User: The target is chorismate lyase from Neisseriaceae: MKHINLNPMNPPLNWQDKLPEELPQGWNERAAALCQAQSLTAALRALGGSFMVKVLYMGELDGQGNLFGENHAEIAAPQFVRDVLLHLDGVPVVQARSACSLQSQAWRGVLDCGTQPLGERLFDGTLPLKRSAFEFCLMENVGGQDDFRRPVAARRSYFDWDGEVLELTEYFLPGLARIVR

The starting minibinder has 64 residues: MRYVYQQITDGFLSRNRERIQRAMRKERERIEAAGLSGEQFEAAMRNARHFVLIRLYIAVEEAA

Backbone model:
Amino acid sequence: MKHINLNPMNPPLNWQDKLPEELPQGWNERAAALCQAQSLTAALRALGGSFMVKVLYMGELDGQGNLFGENHAEIAAPQFVRDVLLHLDGVPVVQARSACSLQSQAWRGVLDCGTQPLGERLFDGTLPLKRSAFEFCLMENVGGQDDFRRPVAARRSYFDWDGEVLELTEYFLPGLARIVR
Amino acid sequence: MRYVYQQITDGFLSRNRERIQRAMRKERERIEAAGLSGEQFEAAMRNARHFVLIRLYIAVEEAA
Repeated sequence: MKHINLNPMNPPLNWQDKLPEELPQGWNERAAALCQAQSLTAALRALGGSFMVKVLYMGELDGQGNLFGENHAEIAAPQFVRDVLLHLDGVPVVQARSACSLQSQAWRGVLDCGTQPLGERLFDGTLPLKRSAFEFCLMENVGGQDDFRRPVAARRSYFDWDGEVLELTEYFLPGLARIVR
Repeated sequence: MRYVYQQITDGFLSRNRERIQRAMRKERERIEAAGLSGEQFEAAMRNARHFVLIRLYIAVEEAA
């Protein structure tokens, strides 16, 4: 059995190839535009505030779990992951998860970039990358059973480097709407 | 260590012990209700802990 659903009580997320017309609560056109930026890091820096990255975790994960109840369908378990939290003006606005196969030495080397924003490494022109189109989902009503707030939306894309895949999932946190007003 | 939580310190764990324990009890109930056992149960519990810690850290940051 190739895929194990480690969060079986949650329904699958509805990933779509376009941002839904009904935007997350509190979003305006600027938030909608920002979430579609090629590099979210560059877009956040361009807003002119104090930008900061905290690395929360980097290492192996046993299974195909996700932070908010969705399954990672396309990367085999176990995975190598890098979890970071992007802040603007001290407010966490995006949580990003990068995942690749444990056997992907190329991608693991790229992910081992300390606190450097991954986007700066990915888009500096030195890597022969192909990137998928974005997929989006609304997450405001996607439940776990804990008391913690959920992202309002997410996007994901895949980077292909000579057949080796990196999955990048970016979760838009409630604080984004406060900052981008 | 390269493969450790960088922001989730012993201090963070101590300050949030009850919240973590409560969340993990809920996760255990969910995993048990799904009928997972053996190696799948243990993997689900390890992943649940990871995600509880990340979600809690984000919640604490949002409240600050």

Where does it sit?

Expert: Its second helix lies across target strands bearing Lys54, Leu56 and Leu85, and against loop residues Leu67 and Phe148. Its first helix and a short strand add flanking contacts. All structures and binding effects here are computed, not measured.

User: True or false: Phe51 to Asn would cost the binder some binding.

Expert: False; it is predicted to gain binding. In the second helix, Phe51 rests against target Leu61, Gly65, Asn66 and Leu67. Asn keeps Leu67 and hydrogen-bonds to target Arg97, suggesting a small polar group fits better. This candidate becomes the incumbent, the base for further substitutions.

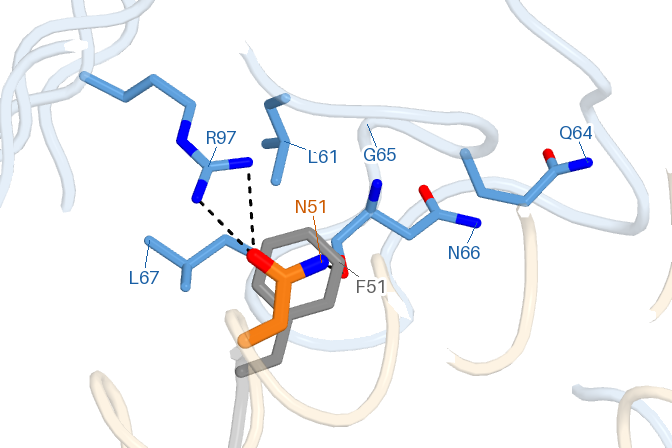
Binder Phe51 (gray) to Asn (orange), with target residues including Leu67 and Arg97 in blue. Only one of the repeated predictions is pictured each time, with dashes for its possible hydrogen bonds; a bond that most other predictions lack is treated as absent in the text.

User: What does Glu62 to Ile do to binding?

Expert: Nothing notable; predicted binding holds steady. Near the binder's end, Ile keeps Glu's contact with target Arg149 but loses Pro92, so the charge seems dispensable. The incumbent stays.

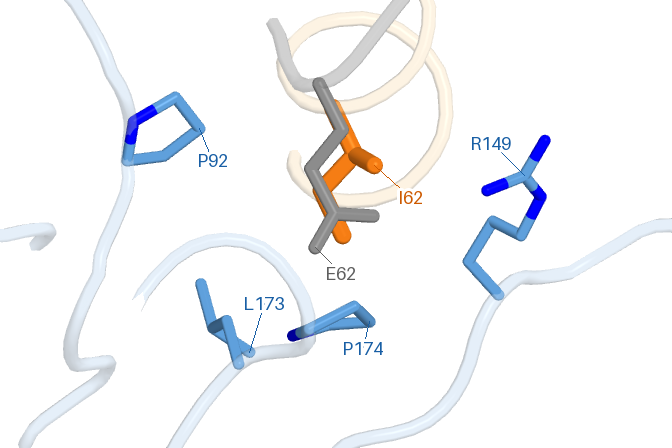
Glu62 to Ile, beside target Pro92 and Arg149.

User: Predict the consequence of Ala43 to Tyr with His50 to Tyr.

Expert: Probably weaker engagement. Tyr43 reaches target Leu6, Asp62 and Gly63, where Ala only grazes Asp62. Tyr50 keeps histidine's hydrogen bond to target Asp83 but not to Arg97. The binder shifts, and its Asn51 also loses Arg97. Either larger ring could be responsible.

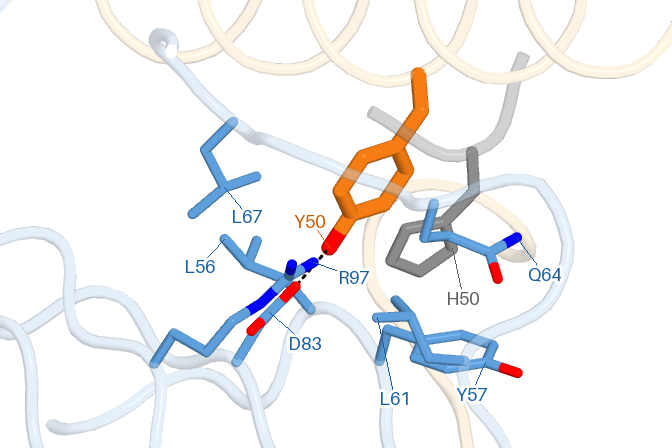
His50 to Tyr, near target Asp83 and Arg97.

User: Suppose Arg55 to Phe and Glu62 to Tyr were present. Would this be a poorer binder?

Expert: Yes, a far poorer one, as modelled. Phe55 still touches target Leu67, Phe68 and Phe148, but lacks arginine's hydrogen bond to the Leu67 backbone and salt bridge to Asp146. Tyr62 adds target Val91, Gly175 and Arg178. The lost polar bonds may explain the drop, though neither substitution is isolated.

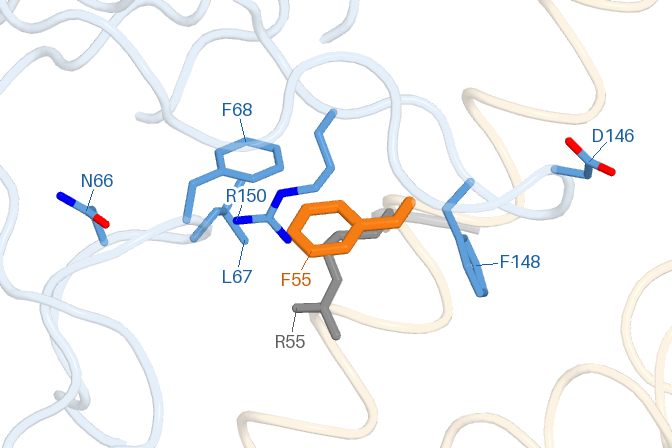
Arg55 to Phe, among target Leu67, Phe68, Asp146 and Phe148.

User: True or false: Arg55 to Glu would cost binding.

Expert: True; the predicted loss is large, and no reliable bound arrangement emerges. Replacing arginine's positive charge with a negative one plausibly repels target Asp146.

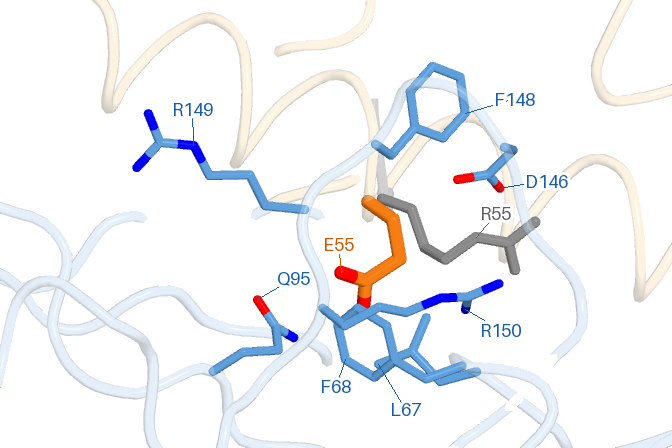
Arg55 to Glu, overlaid on the earlier pose near target Asp146 and Phe148.

User: What does Arg55 to Lys with Tyr57 to Glu do?

Expert: It greatly weakens predicted binding. Lys55 keeps the salt bridge but loses the backbone hydrogen bond. Binder Tyr57 hydrogen-bonds to target Lys54 and lies against Lys54, Leu56 and Leu85; Glu retains only Leu56. Both losses may matter.

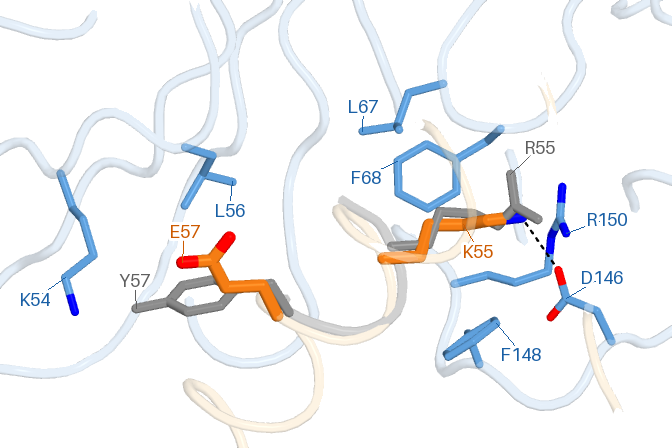
Arg55 to Lys and Tyr57 to Glu, with target Lys54, Leu56, Leu67 and Asp146.

User: Predict the consequence of Arg46 to Lys with Glu61 to Gly.

Expert: Probably much weaker engagement, with no dependable pose. In the incumbent, Arg46 pairs with target Asp62, while Glu61 pairs with target Lys54 and touches Leu85. Lys preserves its position's charge, whereas Gly removes a side chain and can destabilize helices, making it the likelier cause.

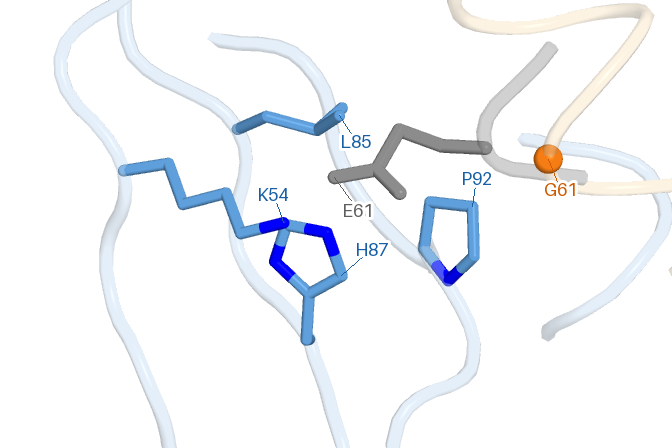
Glu61 to Gly, near target Lys54 and Leu85.

User: Suppose Asn51 to Glu were present. Would binding suffer?

Expert: Yes, severely in the prediction, which cannot place the binder with confidence. Glu might seem a natural partner for target Arg97, but perhaps its length or charge is poorly tolerated where Asn sits against target Leu67.

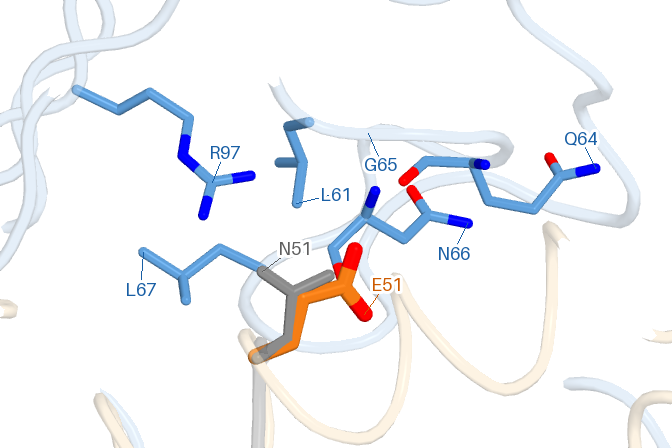
Asn51 to Glu, overlaid on the earlier pose near target Leu67 and Arg97.

User: True or false: Glu61 to Ile would cost binding.

Expert: True, much of the predicted binding is lost. Ile touches target Pro92 but gives up Leu85 and the Lys54 salt bridge, suggesting that a hydrophobic contact cannot replace this charge pair.

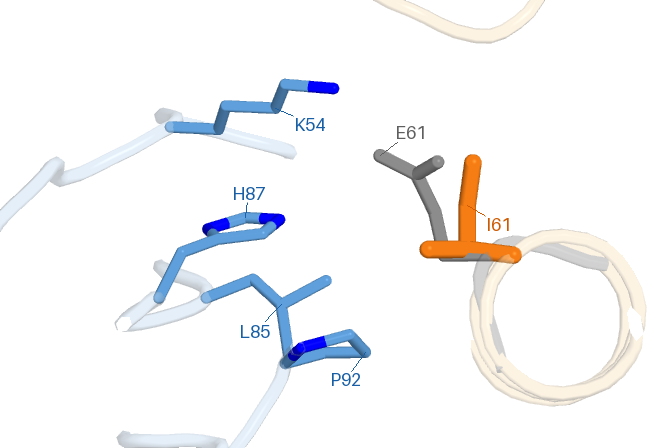
Glu61 to Ile, with target Lys54, Leu85 and Pro92.

User: What does Ala23 to Ile with Glu61 to Asp do?

Expert: It sharply weakens modelled binding. In the first helix, Ile23 keeps target Phe148 and adds Asp146. Asp61 scarcely reaches target Lys54, and the binder shifts. The shorter acid may not span the gap, although Ile23's bulk could contribute.

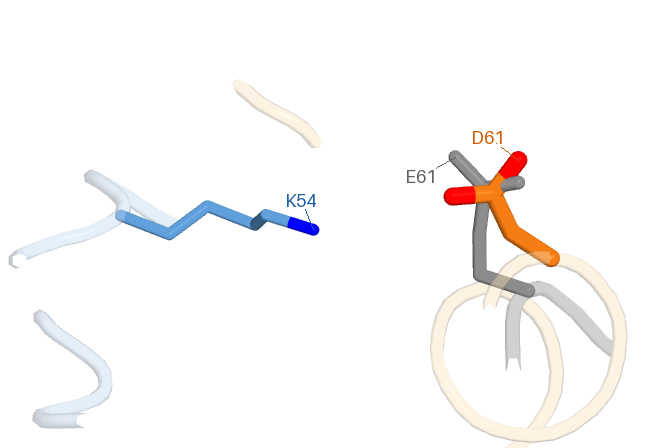
Glu61 to Asp near target Lys54, with the old binder overlaid on the new pose.

User: Predict the consequence of Asn47 to His with Glu61 to Tyr.

Expert: Probably weaker engagement. Binder Asn47 hydrogen-bonds to the backbones of target Asp62 and Gln64; His keeps only the first bond. Tyr61 gives up the salt bridge and finds no stable contact. Either loss could count.

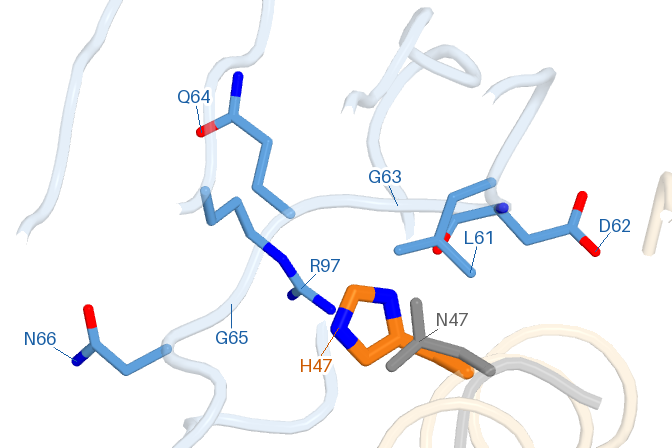
Asn47 to His, beside target Leu61, Asp62 and Gln64.

User: Suppose Gln6 to Trp and Gln7 to Glu were present. Would this be a poorer binder?

Expert: No, it is expected to be a better one. On the binder's strand, Gln6 only brushes target Val55 and Leu56, whereas Trp lies against target Tyr57. Glu7 keeps target Leu56, adds a backbone hydrogen bond to it and touches Lys54. Binder Val4 also gains a backbone bond to target Met58. Together the substitutions seem to improve strand pairing, and this candidate becomes the incumbent.

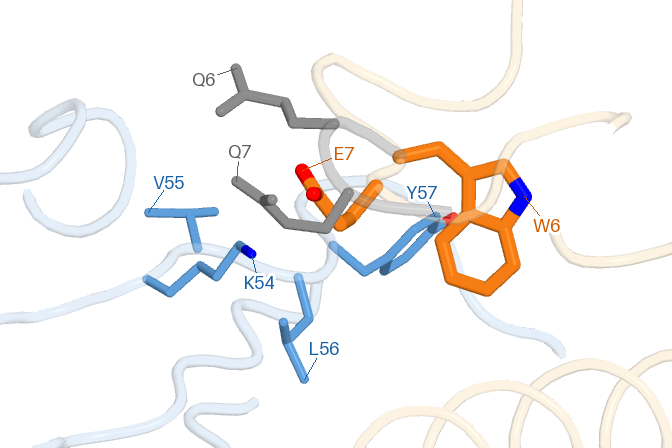
Gln6 to Trp and Gln7 to Glu, along target Lys54 through Tyr57.

User: True or false: binder Leu56 to Ile would cost binding.

Expert: True, predicted binding falls. Both side chains touch target Phe148, so local contacts do not explain it. Farther away, binder Trp6 loses target Tyr57.

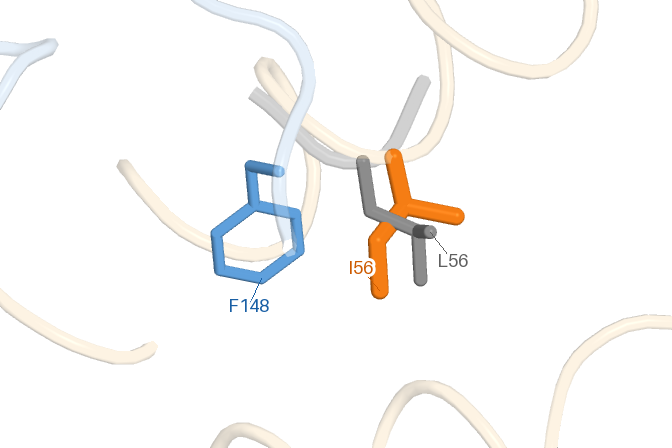
Binder Leu56 to Ile, against target Phe148.

User: What does Arg2 to Trp with Glu7 to Lys do?

Expert: It greatly weakens predicted binding and leaves the pose uncertain. Binder Arg2 makes a backbone hydrogen bond and a salt bridge with target Glu60. Trp cannot form that bridge, and Lys7 may repel target Lys54.

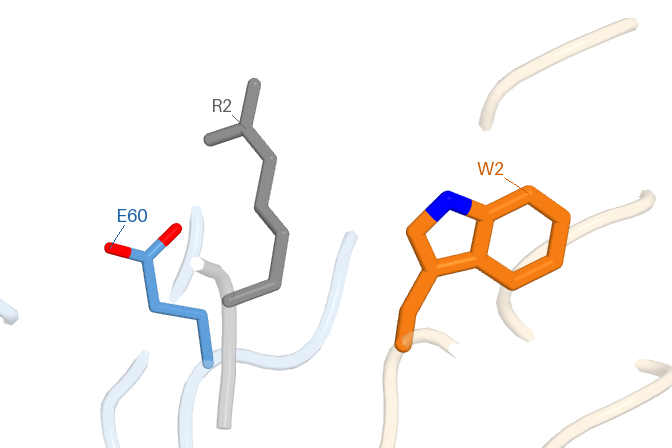
Arg2 to Trp, overlaid on the earlier pose beside target Glu60.

User: Predict the consequence of Arg30 to Leu with Arg55 to Lys.

Expert: Probably weaker engagement. Leu30 still touches target Asn7, and Lys55 matches the contacts arginine makes in this incumbent, including the bond to target Leu67's backbone. The contacts leave the decline unexplained.

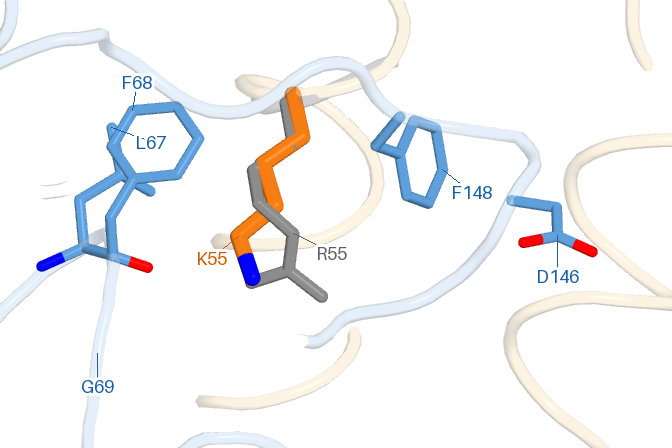
Arg55 to Lys, among target Leu67, Phe68 and Phe148.

User: Which candidate is best overall?

Expert: The incumbent carrying Phe51 to Asn, Gln6 to Trp and Gln7 to Glu: MRYVYWEITDGFLSRNRERIQRAMRKERERIEAAGLSGEQFEAAMRNARHNVLIRLYIAVEEAA

It is predicted to bind far better than the starting design, with a confidently modelled interface.

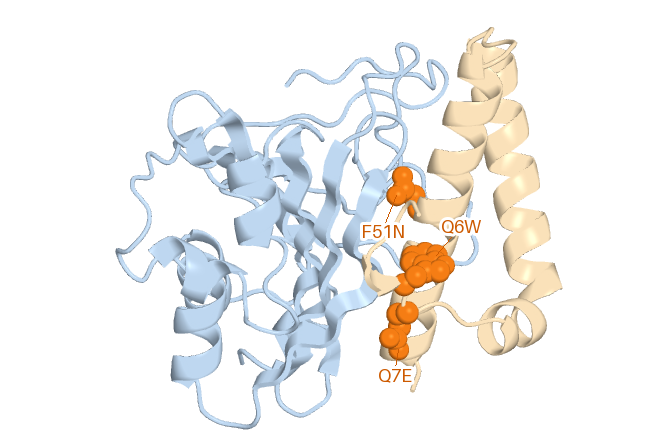
The final complex, with the target pale blue, the binder pale orange and substituted side chains as orange spheres.

User: What does this target want from a binder?

Expert: On the second helix, the predictions favor a small neutral amide at 51 for target Arg97, arginine at 55 for target Leu67 and Phe148, and glutamate at 61 for target Lys54. Binder Ile54, Leu56 and Ile58 supply hydrophobic contacts, while position 62 tolerates Ile.

Evidence from paired substitutions also favors binder Trp6 and Glu7 along the target strand, and keeping binder Arg2, His50 and Tyr57. The predictions argue against glutamate at 51 or 55, isoleucine at 56, and removing or shortening the acid at 61.